# Editing a minibinder against a Bacillaceae STAS domain-containing protein

Target sequence: MFVGGSFTPIDVQNFVKDYQKIVASVDVSSYQLIIDCTKMDLLTQDMVPSLENFYRMYKESGFEKVIFTIKENAILKMQLSRLARNTGLTNTEVVNV

Starting binder sequence: PPPPVAAAAYYLAQFFFIILEQARRRLRREGRRIRRAGASIRLRRDEDGRTRVLELRASIEPD

All structures and binding outcomes here come from a computer model's assessment of the interface, and none is measured.

## The paired strand and the long helix

Design 1 applies Q14Y/L56V to the starting binder and is more likely to bind, by the model. On the binder's helix, Tyr14 touches target Ser50, as the glutamine did. On its second strand, Val56 keeps the backbone hydrogen bonds to target Ile34 and Asp36 and the contact with target Phe15, but no longer reaches target Ile35. Valine's preference for strands may help, though the two edits cannot be separated. This design becomes the incumbent, the best so far and the base for further edits.

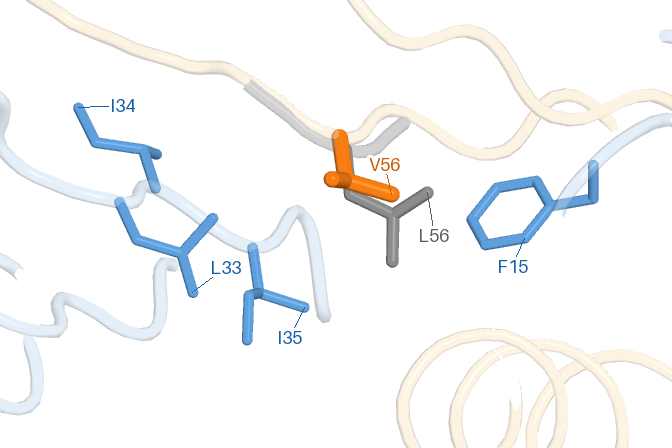
L56V, with the old side chain in gray, the new one in orange, and target Phe15, Leu33, Ile34 and Ile35 in blue. In every panel, a dashed line is a polar contact in that particular model; the discussion ignores those that don't recur across predictions.

Design 2, V53M/I60Q, is predicted to be less likely to bind than the incumbent. Both second-strand positions keep their partners, binder Met53 against target Ile34 and binder Gln60 against target Lys39, so the contacts do not explain the decline. One possibility is that the strand misses its beta-branched valine and isoleucine, which favor an extended backbone. Neither edit is kept.

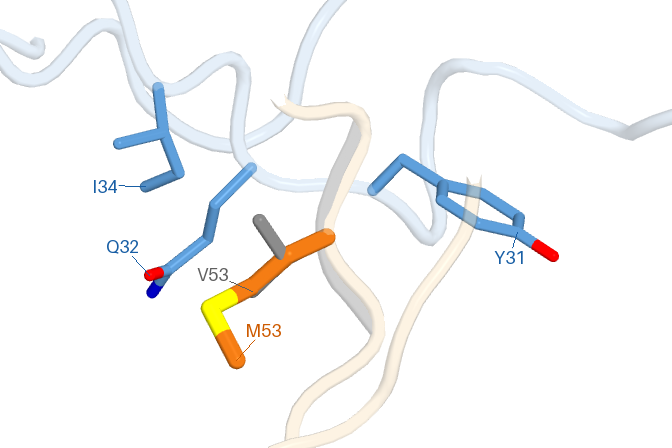
V53M beside target Tyr31, Gln32 and Ile34.

With F17W/Q22W, design 3 lowers the modelled likelihood of binding. Binder Trp17 loses the phenylalanine's contact with target Phe7 and finds no stable replacement. Binder Trp22 lies against target Asp41 and Met47, but lacks the hydrogen bonds that glutamine made to the backbone of target Asp41 and Leu42. The salt bridge from binder Arg26 to target Asp41 also goes. Bulk seems a poor substitute for these polar links, and the incumbent stays.

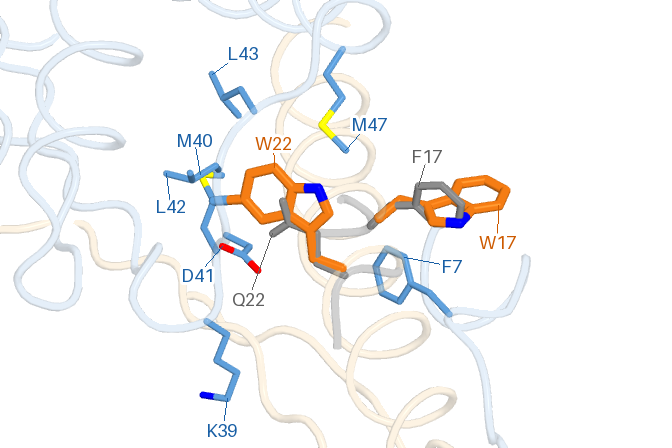
Q22W and F17W with target Phe7, Met40, Asp41, Leu42 and Met47.

Design 4 carries A9W/Y11I, and the model finds it far less likely to bind. Binder Trp9 meets the same target residues as the alanine, Val16 and Tyr19, with much more volume to accommodate. Binder Ile11 keeps target Phe54 and gains Tyr55, but gives up the tyrosine's contacts with target Asn53 and Met57. Binder Pro3 also leaves target Met57 and Glu60, suggesting that one or both edits unsettle the start of the helix. Both are dropped.

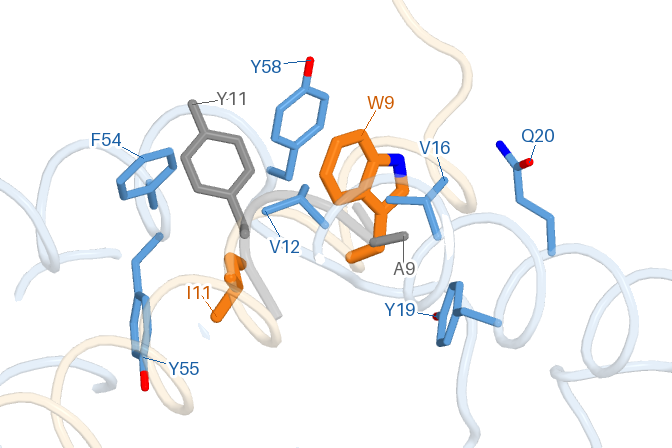
A9W and Y11I among target Val16, Tyr19, Phe54, Tyr55 and Tyr58.

## The strands and the neighboring target loops

Design 5, R36E/I60S, comes out less likely to bind in the model. On the binder's first strand, Arg36 rested against target Phe2, whereas Glu36 has no lasting partner. Binder Ser60 trades isoleucine's packing against target Lys39 for hydrogen bonds to it. Such bonds compete with water and may not repay the lost packing. The incumbent is unchanged.

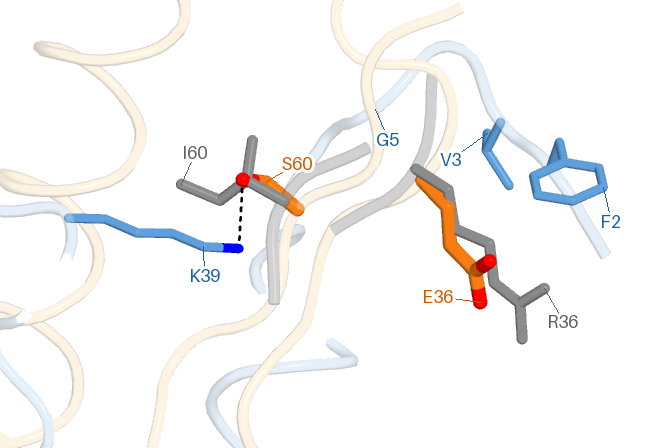
I60S and R36E with target Phe2, Val3, Gly5 and Lys39.

Q22K/V53L makes design 6 far less likely to bind, by the model. Binder Lys22 touches target Met47 but loses the glutamine's hydrogen bonds to the backbone of target Asp41 and Leu42. Despite its charge, it forms no salt bridge with that aspartate. Binder Leu53 meets target Ile34 as valine did. The missing amide is the more visible explanation, although losing a beta-branched strand residue may contribute. Neither edit carries forward.

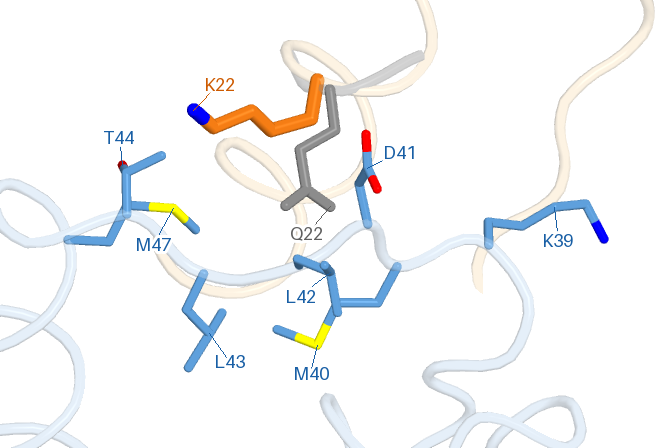
Q22K near target Met40, Asp41, Leu42 and Met47.

Design 7 introduces G38F/V56E, and predicted binding becomes far less likely. Binder Phe38 rests against target Phe2, which the glycine only grazed. Binder Glu56 preserves the strand pairing and adds a hydrogen bond to the backbone of target Asp36, but puts a carboxylate where valine met target Phe15. Stripping water from a charge beside that ring is a plausible cost. Farther away, binder Pro3 and Val5 lose contacts. The pair is discarded.

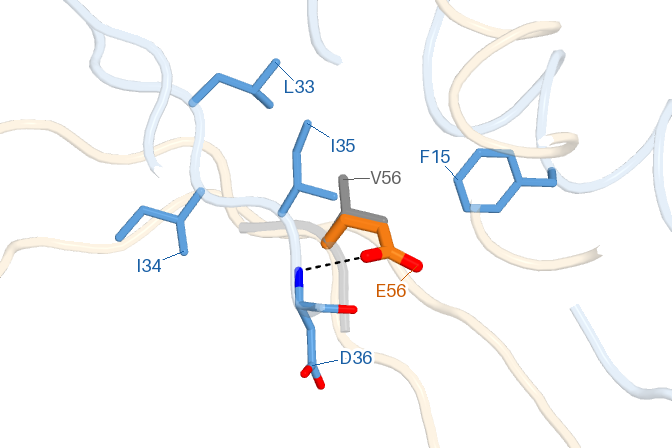
V56E with target Phe15, Leu33, Ile34, Ile35 and Asp36.

For design 8, L20F/R52E, the model makes binding less likely. Binder Phe20 settles against target Phe7, which leucine only brushed. Binder Glu52 retains the backbone pairing with target Gln32 and the contact with Tyr31, but loses the arginine's contact with target Ser30. The shorter reach or reversed charge could matter, though these small contact changes give no clear cause. The incumbent stands.

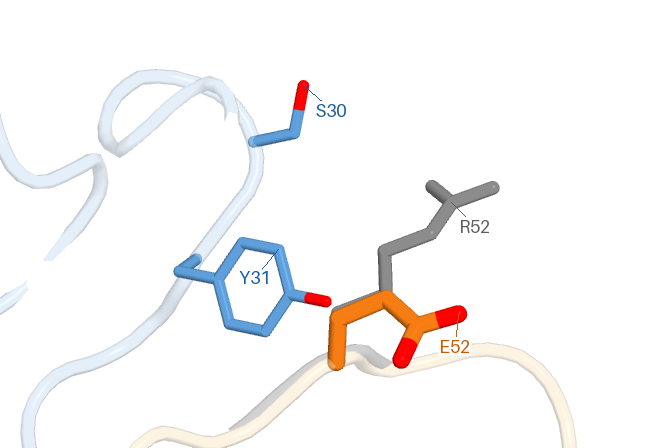
R52E beside target Ser30 and Tyr31.

Design 9, A37K/A39I, is less likely to bind, according to the model. Both binder positions keep their backbone hydrogen bonds, to target Val3 and Met1 respectively. Binder Lys37 adds packing with target Val3 and a hydrogen bond to the backbone of Gly5, while binder Ile39 touches target Phe15 as alanine did. Elsewhere, binder Ala8 loses its hydrogen bond to target Tyr58, and binder Pro3 leaves target Met57 and Glu60. The local gains may come at the expense of the helix's fit, and the edits are set aside.

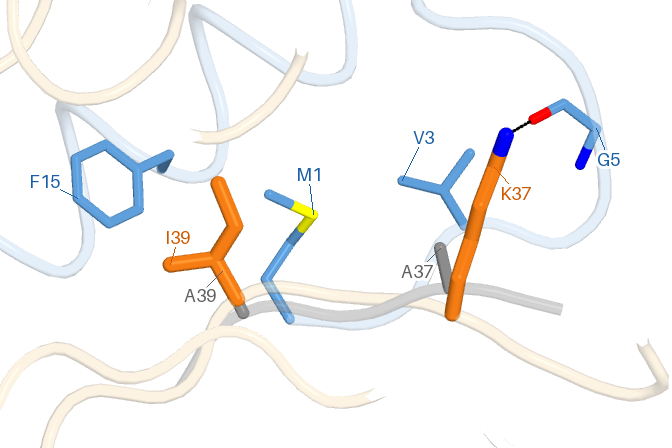
A37K and A39I with target Met1, Val3, Gly5 and Phe15.

## The faces against the target's helices and N-terminus

Design 10, F16L/I41V, is more likely to bind, according to the model. Binder Leu16 contacts target Phe15, where the phenylalanine lay against target Val3 and Phe7. Binder Val41 keeps the isoleucine's partners, target Phe15, Asp18, Tyr19 and Ile22. Binder Ile19 now reaches target Cys37, and binder Arg26 gains a hydrogen bond to the backbone of target Lys39. The smaller side chains may let the binder seat more closely, though neither can be credited alone. This design becomes the incumbent.

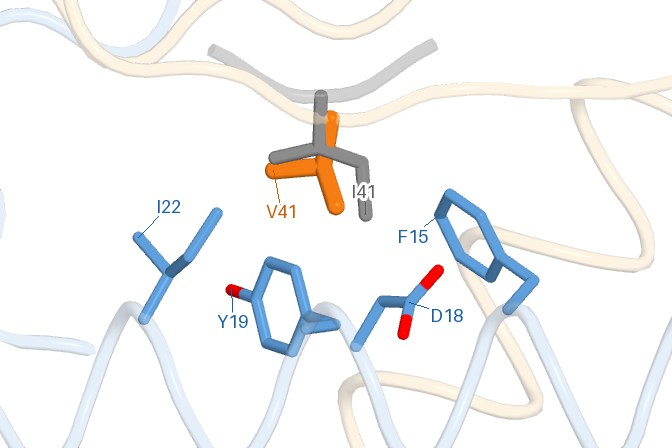
I41V among target Phe15, Asp18, Tyr19 and Ile22.

Design 11 adds V5A/I18M and is about as likely to bind as the new incumbent, by the model. Binder Val5 touched target Tyr19, Gln20 and Val23, while alanine only skims Gln20. Binder Met18 covers target Met47 and Leu51 just as isoleucine did. Either both edits are tolerated or their effects offset each other. Neither is adopted.

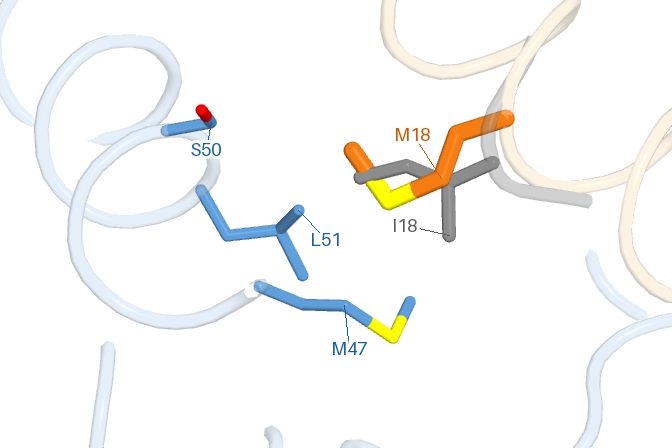
I18M beside target Met47, Ser50 and Leu51.

In design 12, V5A/F17Y leaves the predicted chance of binding essentially unchanged. Binder Ala5 again sheds most of the valine's packing, while binder Tyr17 keeps target Phe7 and adds Phe2. Two level results with V5A suggest that the valine's contacts are dispensable, although the edit is never tested alone. The incumbent remains.

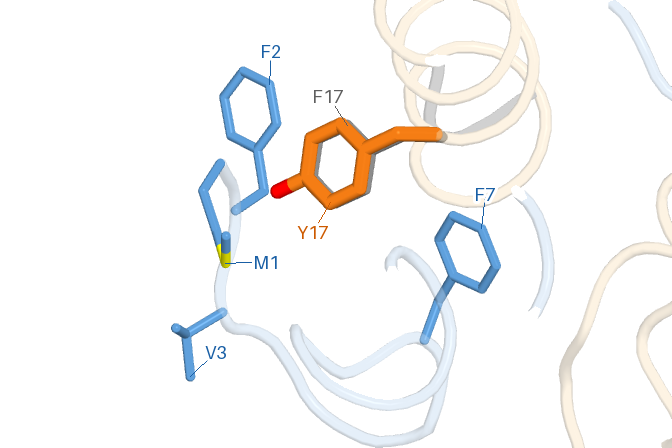
F17Y with target Met1, Phe2, Val3 and Phe7.

The model rates design 13, L16R/A37L, far less likely to bind. Binder Arg16 leaves target Phe15 for Phe7, and binder Leu37 hardly reaches target Ser6, against which the alanine sat. Phenylalanine at binder position 16 also contacted target Phe7, so the size of this drop may reflect a charge entering nonpolar surroundings, or added bulk at position 37. Both edits are rejected.

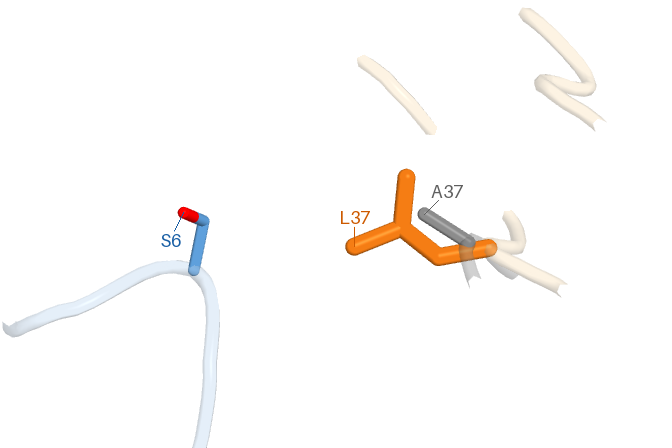
A37L next to target Ser6.

Design 14 brings L20R/L54K and is far less likely to bind in the prediction. Binder Arg20 loses the leucine's contact with target Phe7. Binder Leu54 nestled against target Ile22 and Phe63 while its backbone paired with target Gln32 and Ile34. Lys54 instead touches target Ile22 and Val26, that pairing disappears, and the binder shifts on the target. A charge in this hydrophobic site probably disrupts the strand's placement, though Arg20 may share the blame. The incumbent keeps both leucines.

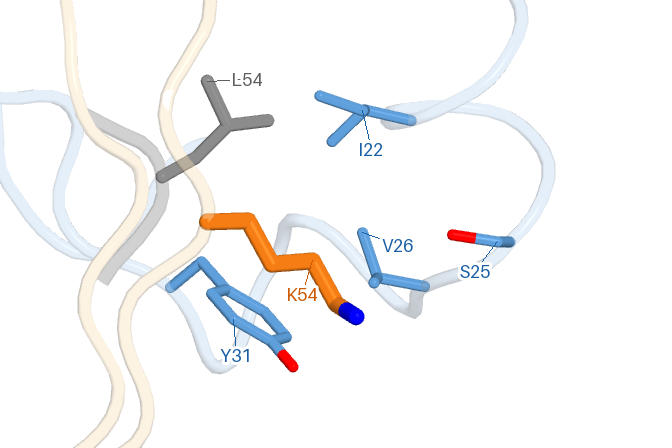
L54K, with the old binder laid onto the new pose, near target Ile22, Ser25, Val26 and Tyr31.

## Along the helix and its leading loop

With P3L/Q22I, design 15 is less likely to bind, by the model. Binder Leu3 keeps the proline's contact with target Met57 but loses Glu60. Binder Ile22 lies against target Met40, Asp41 and Met47, yet its side chain cannot hydrogen bond to the target backbone, and the salt bridge from binder Arg26 to target Asp41 is lost. As with tryptophan and lysine, reaching target Met47 appears not to replace the glutamine's bonds. Neither edit is retained.

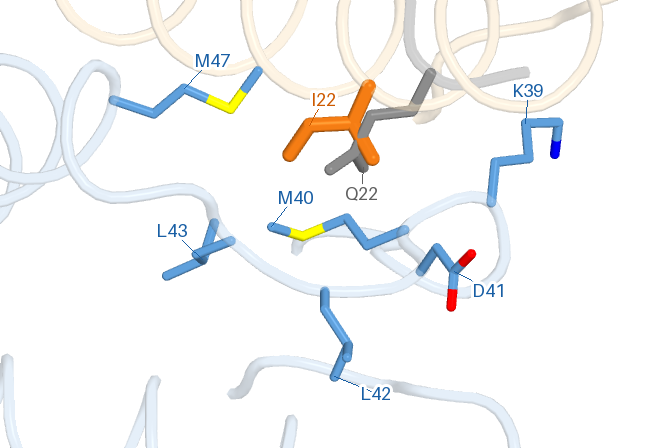
Q22I with target Lys39, Met40, Asp41, Leu42 and Met47.

Design 16, Y14F/F15V, is roughly level with the incumbent in modelled likelihood of binding. Binder Phe14 still touches target Ser50, so that contact needs no hydroxyl. Binder Phe15 reached target Ile35, Cys37, Met40, Leu51, Phe54 and Phe68, of which valine retains only Phe54. The contacts do not explain why so much packing can go without a clear cost. The incumbent is kept.

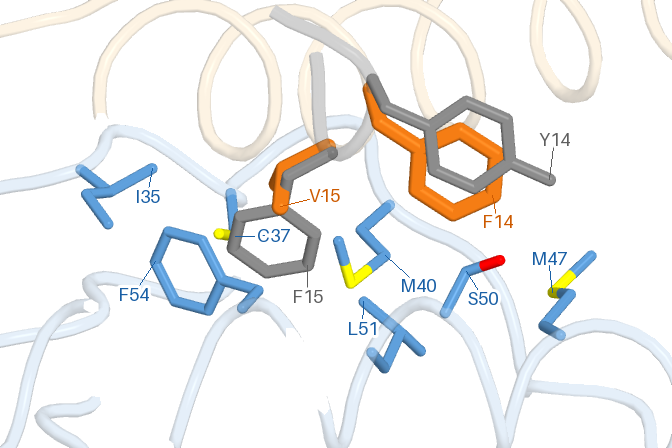
F15V and Y14F among target Ile35, Cys37, Met40, Ser50, Leu51 and Phe54.

Design 17 carries L12I/R36Q, and the model judges it less likely to bind. Binder Ile12 keeps target Phe15, Tyr19, Phe54 and Tyr58, but exchanges target Ile35 for Leu33. Neither arginine nor glutamine at binder position 36 holds a stable target contact here. Isoleucine may fit this aromatic pocket, or the helix itself, less well than leucine, though an indirect effect of R36Q remains possible. The edits are not carried forward.

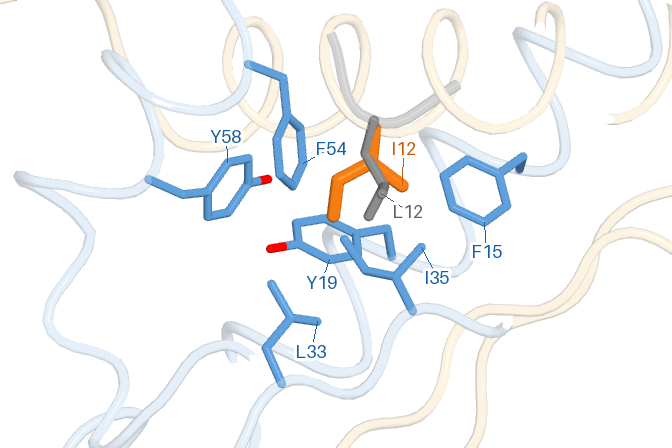
L12I among target Phe15, Tyr19, Leu33, Ile35, Phe54 and Tyr58.

## The whole interface

The best overall is design 10, which carries Q14Y/F16L/I41V/L56V and is predicted to be more likely to bind than the starting binder.

Final binder sequence: PPPPVAAAAYYLAYFLFIILEQARRRLRREGRRIRRAGASVRLRRDEDGRTRVLEVRASIEPD

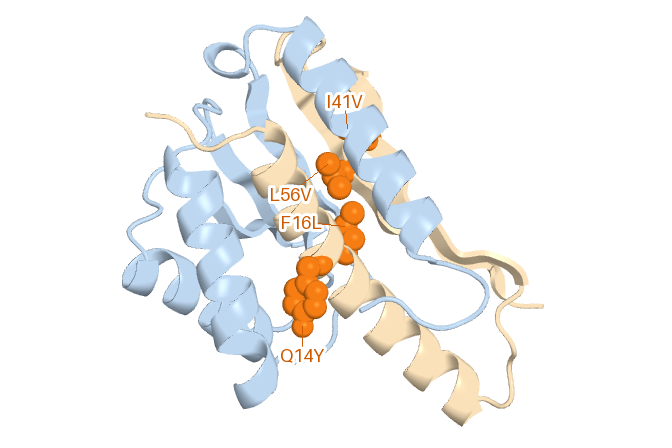
The final complex, with the target in pale blue, the binder in pale orange, and the Q14Y/F16L/I41V/L56V side chains as orange spheres.

Because every edit comes paired, preferences at single positions are inferences. The predictions favor a binder helix with a hydrophobic face: Leu12 in the target's aromatic pocket, a small Ala9, Tyr11 against target Phe54 and Met57, and nonpolar Leu16 and Leu20 beside target Phe15 and Phe7. An aromatic ring suits binder position 14. Toward the helix's end they favor polar links, with binder Gln22 bonding to the backbone of target Asp41 and Leu42, and binder Arg26 forming a salt bridge with that aspartate.

On the binder's strands, they favor backbone pairing with target Gln32, Ile34 and Asp36, supported by Leu54 and compact valines at positions 41, 53 and 56. Binder positions 5, 15 and 18 appear to tolerate the nonpolar replacements tried, and position 17 accepts tyrosine. The predictions argue against charges at binder positions 16, 20, 54 and 56, extra bulk at 9, 37 and 39, and trading Gln22's hydrogen bonds for more packing.